Engineer: The target is EIIA-man from Latilactobacillus, possibly a single domain of it: MSKIIISGHGQYSIGLLNAFHMIFGENNGYCAVPFLKGEGIPQLQAKIATAVDDFKTEEPILIMVDIFGGTPYNAATQWIYDKPEMDVISGTNLPLLLEAATDLNENDIQQLVSDLLTAVPETVVDFSEKIQAIKTQNDEEEDDLL

The starting minibinder is: SMNFKDLVIMAKDLIKKAKDPRDKRDIRGLLGIAERHDRNPGASETADGRRYVFDLLKKHLDEFDKKINS

In silico complex, binder last:
Amino acid sequence: MSKIIISGHGQYSIGLLNAFHMIFGENNGYCAVPFLKGEGIPQLQAKIATAVDDFKTEEPILIMVDIFGGTPYNAATQWIYDKPEMDVISGTNLPLLLEAATDLNENDIQQLVSDLLTAVPETVVDFSEKIQAIKTQNDEEEDDLL
Amino acid sequence: SMNFKDLVIMAKDLIKKAKDPRDKRDIRGLLGIAERHDRNPGASETADGRRYVFDLLKKHLDEFDKKINS
Repeated sequence: MSKIIISGHGQYSIGLLNAFHMIFGENNGYCAVPFLKGEGIPQLQAKIATAVDDFKTEEPILIMVDIFGGTPYNAATQWIYDKPEMDVISGTNLPLLLEAATDLNENDIQQLVSDLLTAVPETVVDFSEKIQAIKTQNDEEEDDLL
Repeated sequence: SMNFKDLVIMAKDLIKKAKDPRDKRDIRGLLGIAERHDRNPGASETADGRRYVFDLLKKHLDEFDKKINS
């Protein structure tokens, strides 16, 4: 099964993993690698390398980070550059981590990433837009009754 | 209404009907999650977490159902 490394500034990855466990339950395929004050790319890459080694697997590994172009993103992309069984995505949120948990049997890292990217629009919901869609549906139902 | 046991039954039926080996493998992953939460209601630490997992599995199984039975 594919494995997930979460990384991001401060307690981002630790907090997301804790919330993930509350909703989904424990999953040994998920690991948090925080980027802390005083660290740079070499320190974070060493933590990523340890997490990869601790999985003790030849399965694909997806690194899910907070922001595009930040130190977690740059450290991860530079580290996996020559590793075609690994990939990096940014903009990670809790629904996206939960979505990944339903697709870890996918052994093709590019397909796993494609499936996650397809889910992205559903991971953020605007209340006002949702209420407007409900009003439009109700109006159409009333018109159909004429 | 449907529960995790119903999702287990649905997933097993879809595995039998699926012709694509990749679809069978993906549905087996969903089955494993559904079985875990059926056997262990405490796998999710909260009621709203349990509902979220149920809805997420049902969404994906419904998508496979449409693909396989359409």

Analyst: Every structure and every effect on binding described here is computed, not measured.

Engineer: What happens with lysine in place of the binder's Arg22, in helix 2?

Analyst: Predicted binding is about the same. Lysine keeps arginine's salt bridge to the target's Glu106 and adds packing against its Gln111. Either positive side chain seems to serve, and the starting sequence remains the working design.

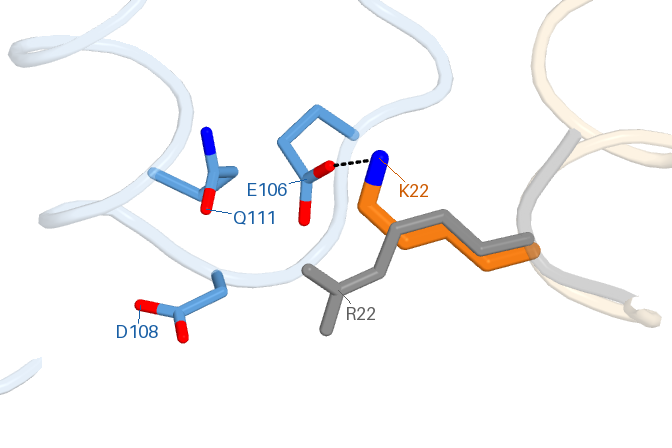
Lysine in place of Arg22 near the target's Glu106, Asp108 and Gln111, with the old side chain gray, the new one orange and target residues blue. These views use one predicted model apiece and draw its polar contacts as dashes; the description keeps to bonds found in a majority of the models.

Engineer: And valines in place of both Ile33, in helix 2, and Tyr52, in helix 3?

Analyst: That design comes out behind in the prediction. Val33 still rests on the target's Phe24, but Val52 reaches only its Ile23, where tyrosine also covered Leu98. The binder's Arg25 also loses its salt bridge to the target's Glu106. Thinner hydrophobic packing may be the cost, though neither mutation appears alone.

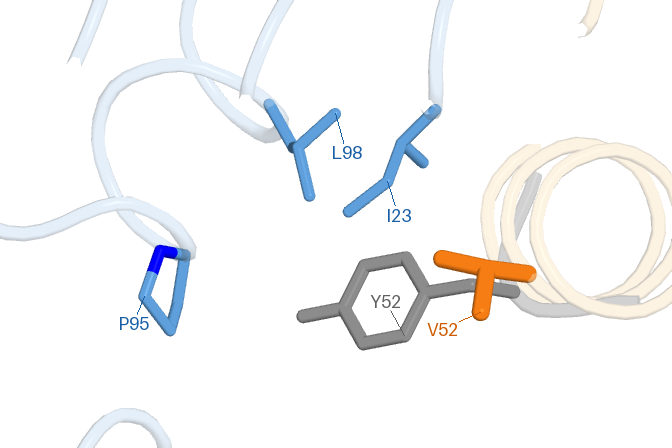
Valine in place of Tyr52, with the target's Ile23, Pro95 and Leu98.

Engineer: How about histidine in place of Arg25, in helix 2?

Analyst: Predicted binding is weaker. Arginine packs against the target's Asn105, makes a backbone hydrogen bond with it and pairs with Glu106. Histidine, shorter and mostly uncharged, only grazes the target's Leu104 and Glu106. The binder's Arg22 picks up the target's Asn105 and Asp108, apparently without making up the difference.

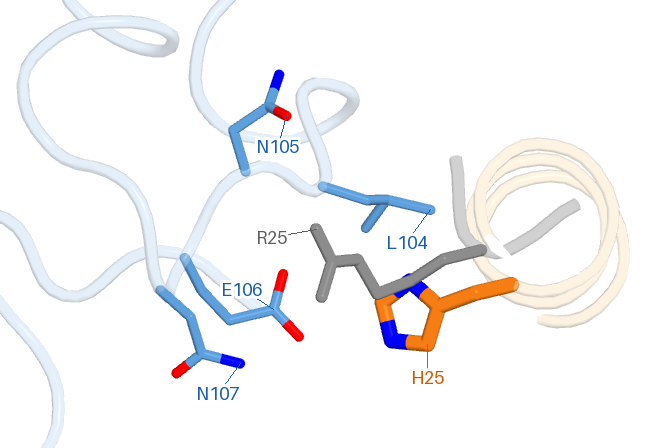
Histidine in place of Arg25, beside the target's Leu104, Asn105, Glu106 and Asn107.

Engineer: Take lysine in place of Arg36, in helix 2, with tyrosine in place of His60, in helix 3.

Analyst: The pair scores below the working design. Lys36 keeps the hydrogen bond to the backbone of the target's Glu26 but no longer lies against its Gly25. Tyr60 still hydrogen-bonds to the target's Glu99, while its packing moves from Thr102 onto Glu99. Either change in fit could be responsible.

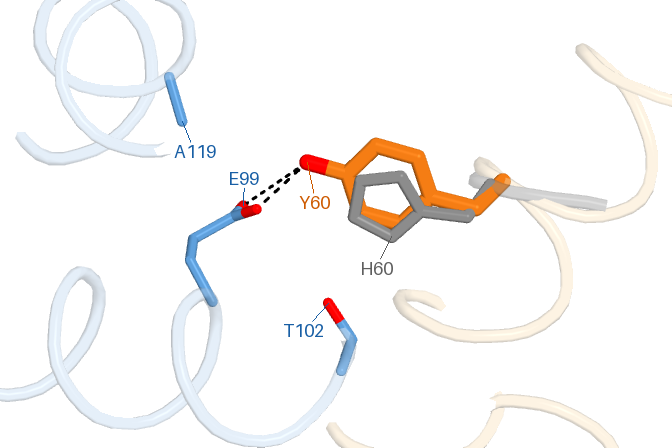
Tyrosine in place of His60, with the target's Glu99, Thr102 and Ala119.

Engineer: What about serine in place of Gly49 and alanine in place of Leu57, both in helix 3?

Analyst: A large predicted loss, with no reliable placement of the binder. Originally Gly49 only brushes the target's Ile23, and Leu57 its Thr102. Serine may crowd a tight spot, or alanine may weaken the binder's core; such faint contacts cannot settle it.

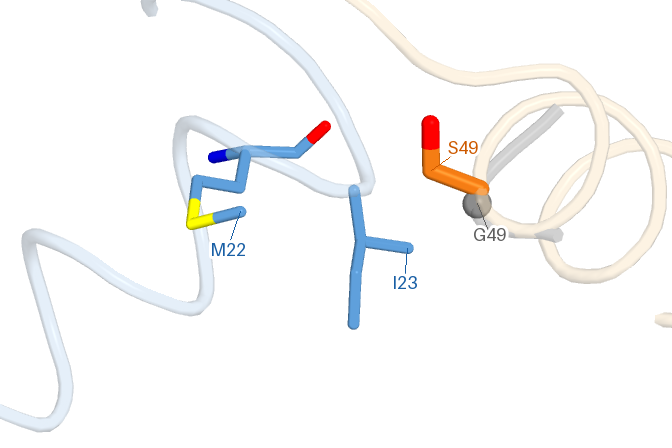
Serine in place of Gly49, overlaid on the working design's pose near the target's Met22 and Ile23.

Engineer: And glycine in place of Leu57, on its own?

Analyst: It comes out behind in the prediction. Leucine's light touch on the target's Thr102 disappears, which seems too little to explain the result. Leucine may instead brace the binder's helices, and glycine also tends to destabilize a helix.

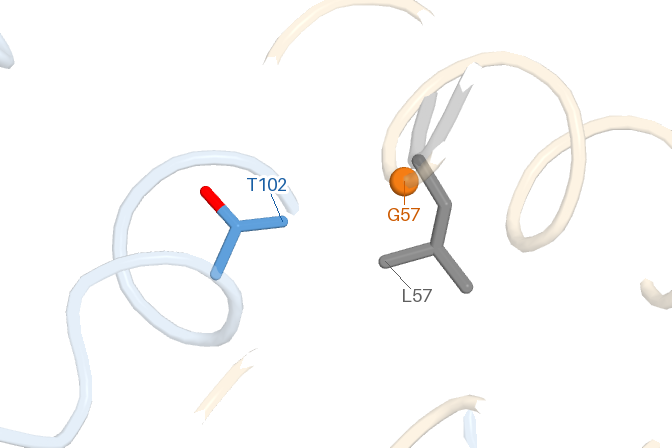
Glycine in place of Leu57, near the target's Thr102.

Engineer: What comes of methionine in place of Leu30, in helix 2, plus tyrosine in place of Leu56, in helix 3?

Analyst: Predicted binding is far weaker, and the binder's position becomes uncertain. Both leucines sit against the target's Thr102, with Leu56 also meeting its Leu98 and Glu99. A bulky tyrosine may not fit there, but methionine could contribute too.

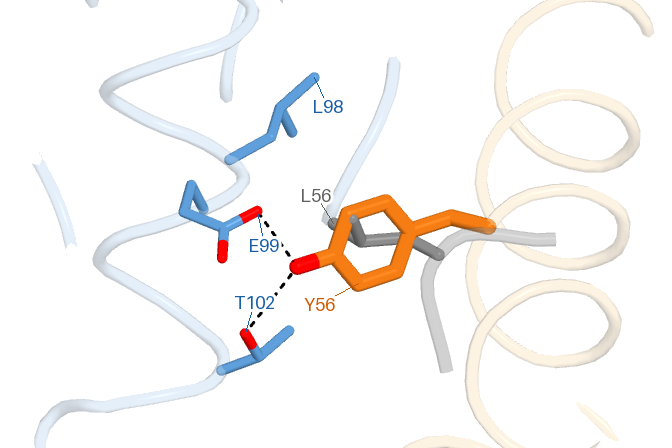
Tyrosine in place of Leu56, with the target's Leu98, Glu99 and Thr102.

Engineer: What does phenylalanine in place of Leu30 do?

Analyst: It scores below the working design. The ring still packs on the target's Thr102, but the binder's Arg36 comes off the target's Gly25, and the binder's Lys59 loses the target's Glu99. The extra bulk may nudge the helices out of their fit.

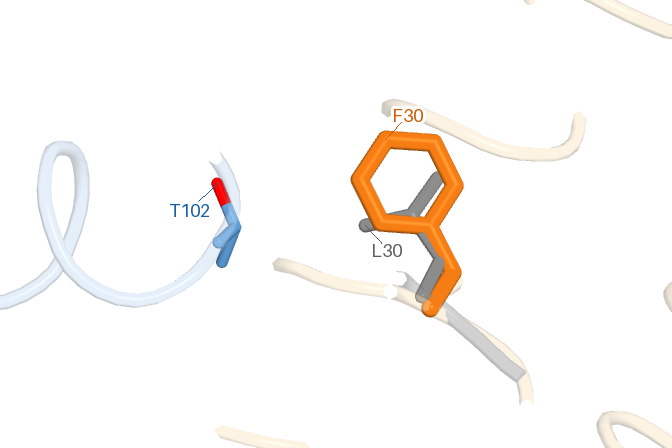
Phenylalanine in place of Leu30, beside the target's Thr102.

Engineer: Consider isoleucine in place of Thr46, in the loop before helix 3, with tryptophan in place of Tyr52.

Analyst: That design falls far behind in the prediction, without a dependable pose. Thr46 only skims the target's Met22, whereas Tyr52 lies on its Ile23 and Leu98. Tryptophan could be too large for that patch, though isoleucine might also disturb the loop.

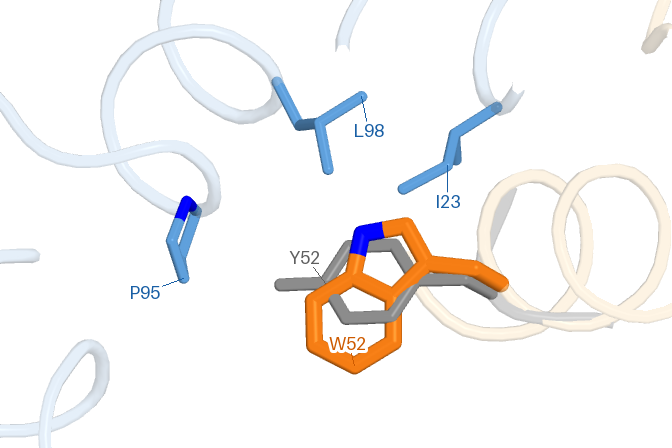
Tryptophan in place of Tyr52, with the target's Ile23, Pro95 and Leu98.

Engineer: And lysine in place of Glu45, in that loop, with arginine in place of Lys59, in helix 3?

Analyst: The prediction is essentially level, so the working design stays. Like glutamate, Lys45 packs on the target's Met22 and hydrogen-bonds to it backbone to backbone. Arg59 keeps the salt bridge to the target's Glu99 but gives up the one to Glu122. The mutations could each be neutral, or could offset each other.

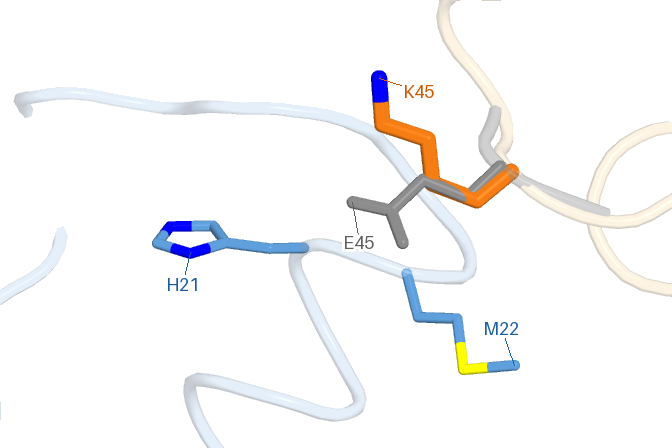
Lysine in place of Glu45, near the target's His21 and Met22.

Engineer: How does tyrosine in place of Gly49 fare?

Analyst: Predicted binding is much weaker, and no trustworthy arrangement emerges. Glycine sits just beside the target's Ile23. Together with the serine design, this suggests that helix 3 approaches too closely here to leave room for a side chain.

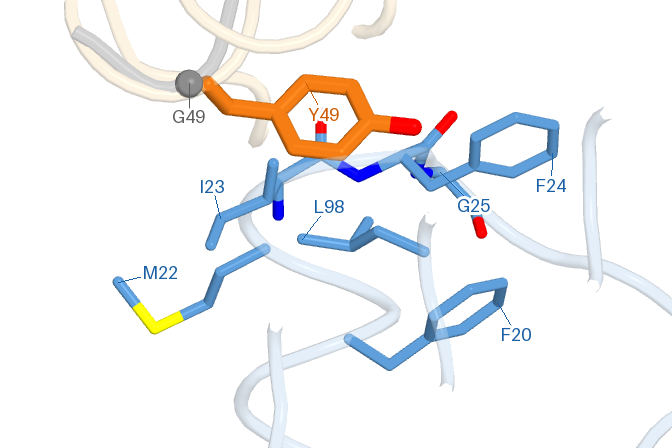
Tyrosine in place of Gly49, overlaid on the working design's pose among the target's Phe20, Met22, Ile23, Phe24, Gly25 and Leu98.

Engineer: What about arginine in place of Asp26, in helix 2?

Analyst: It comes out ahead in the prediction and becomes the working design. Aspartate holds a negative charge close to the target's Asp103 and Glu106. Arginine forms salt bridges with both, and with the target's Asp115, so repulsion turning into attraction is the likely cause. Meanwhile the binder's Arg25 trades its bridge to the target's Glu106 for packing on Asn107.

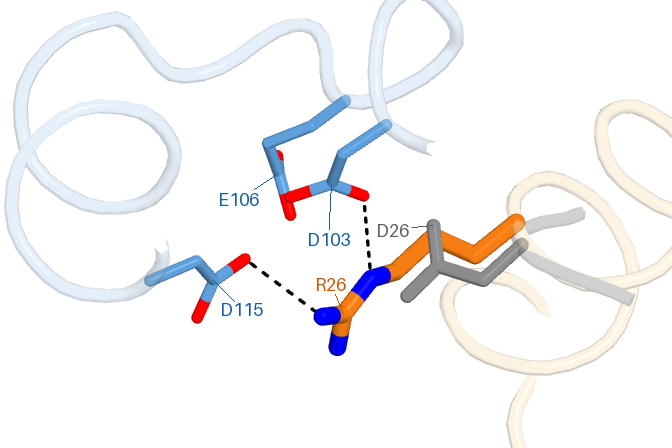
Arginine in place of Asp26, with the target's Asp103, Glu106 and Asp115.

Engineer: From there, what about leucine in place of Arg25 and threonine in place of Val53, in helix 3?

Analyst: The result is a predicted loss. Leu25 packs on the target's Asn105 but lacks arginine's hydrogen bonds to it and its contact with Asn107. Thr53 hydrogen-bonds to the backbone of the target's Ile23, giving up valine's packing on Ile23 and Phe24. Each swap plausibly mismatches its surroundings: nonpolar against a polar loop, polar against a hydrophobic patch.

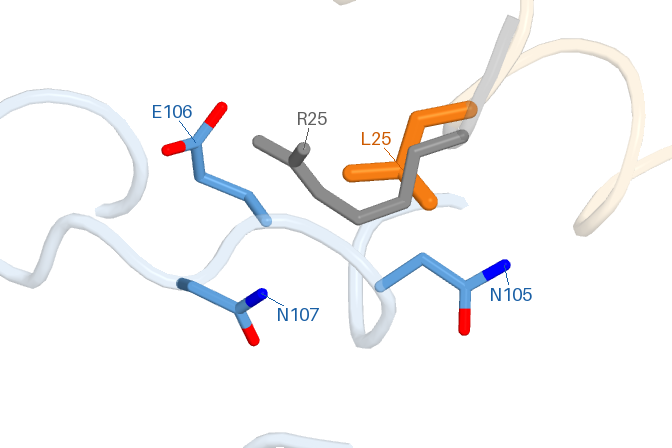
Leucine in place of Arg25, beside the target's Asn105, Glu106 and Asn107.

Engineer: And lysine in place of Glu45, by itself?

Analyst: Predicted binding is stronger, and Lys45 joins Arg26 in the working design. Its contacts with the target's Met22 are unchanged, so they don't explain the gain. Elsewhere, the binder's Arg26 adds contacts with the target's Glu99, Thr102 and Asp103, while the binder's Arg25 leaves the target's Asn107. Extra positive charge may suit this acidic target. The earlier level result with Lys45 included Arg59 and lacked Arg26, so context could matter.

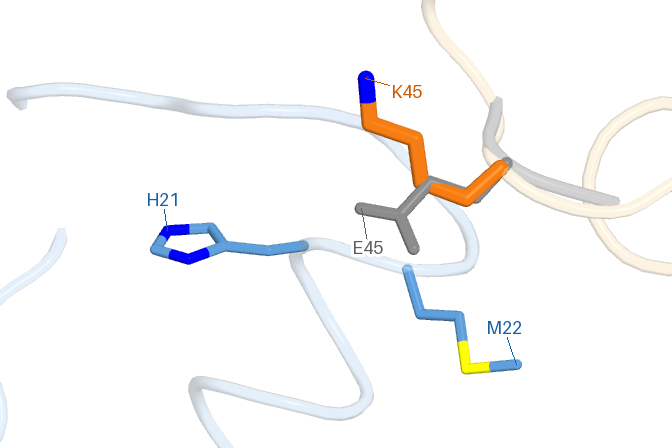
Lysine in place of Glu45, with the target's His21 and Met22.

Engineer: What happens with valine in place of Leu30 and asparagine in place of Ser44, in the loop?

Analyst: That design scores below the working design. Asn44 preserves serine's hydrogen bond to the backbone of the target's Ile23, but the shorter Val30 hardly reaches the target's Thr102. The binder's Glu63 also ends up near the like-charged Glu122 of the target. Lost packing is a plausible cause, though asparagine's share is unknown.

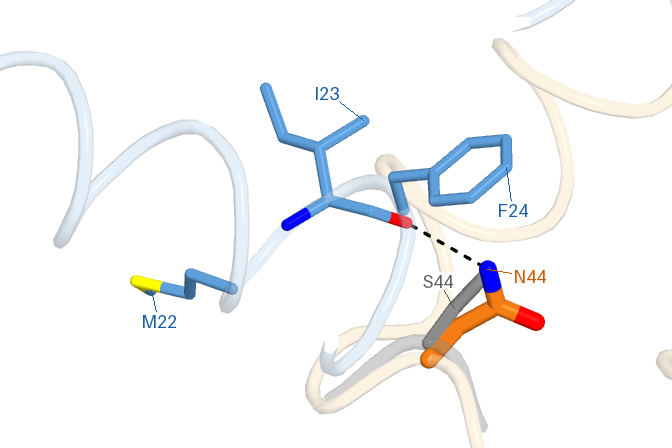
Asparagine in place of Ser44, near the target's Met22, Ile23 and Phe24.

Engineer: And glutamate in place of Arg28, in helix 2, with arginine in place of Glu63, in helix 3?

Analyst: A predicted gain, and both mutations carry forward. Position 28 only grazes the target's Asn105 before and after. Glu63 has no stable partner on the target, whereas Arg63 forms a salt bridge with its Glu122. That bridge is the visible candidate, but neither mutation is isolated.

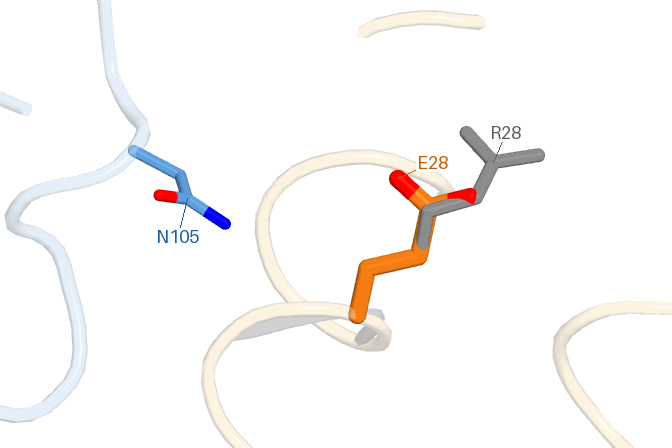
Glutamate in place of Arg28, near the target's Asn105.

Engineer: Which design is best overall?

Analyst: That last one, carrying Arg26, Glu28, Lys45 and Arg63. It scores far above the start, with a confidently predicted interface: SMNFKDLVIMAKDLIKKAKDPRDKRRIEGLLGIAERHDRNPGASKTADGRRYVFDLLKKHLDRFDKKINS

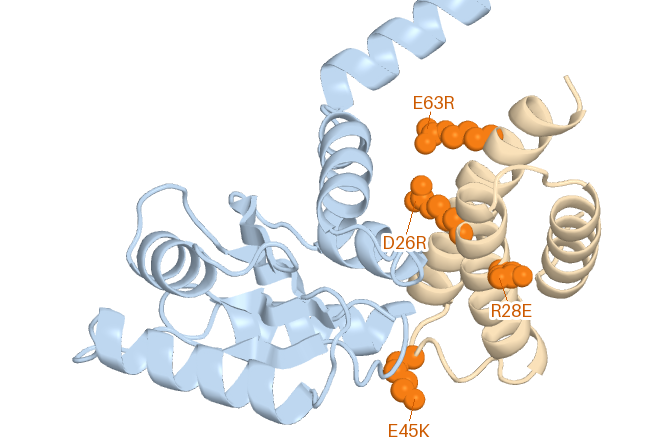
The final complex, with the target pale blue, the binder pale orange and side chains that differ from the start as orange spheres.

Engineer: So what does this target want from a binder?

Analyst: The predictions favor a snug hydrophobic center. The binder's Ile33, Tyr52 and Val53 cover the target's Ile23, Phe24 and Leu98, while the binder's Leu30 and Leu56, along with His60, meet the target's Thr102. Binder positions 36, 37, 44 and 45 need to keep their hydrogen bonds to the target's backbone from Met22 to Glu26.

Around that center, they favor positive side chains facing the target's acids: arginine or lysine at binder position 22 for Glu106, arginine at 26 for Asp103 and Asp115, lysine at 59 for Glu99 and Glu122, and probably arginine at 63 for Glu122. Arginine is also preferred at 25, against the target's Asn105, and lysine at 45 once Arg26 is present.

They disfavor negative charge facing those acids, added bulk at Gly49 and trimming Leu57. Resizing Leu30, Tyr52 or Leu56 also looks risky, though most of that evidence comes from paired mutations.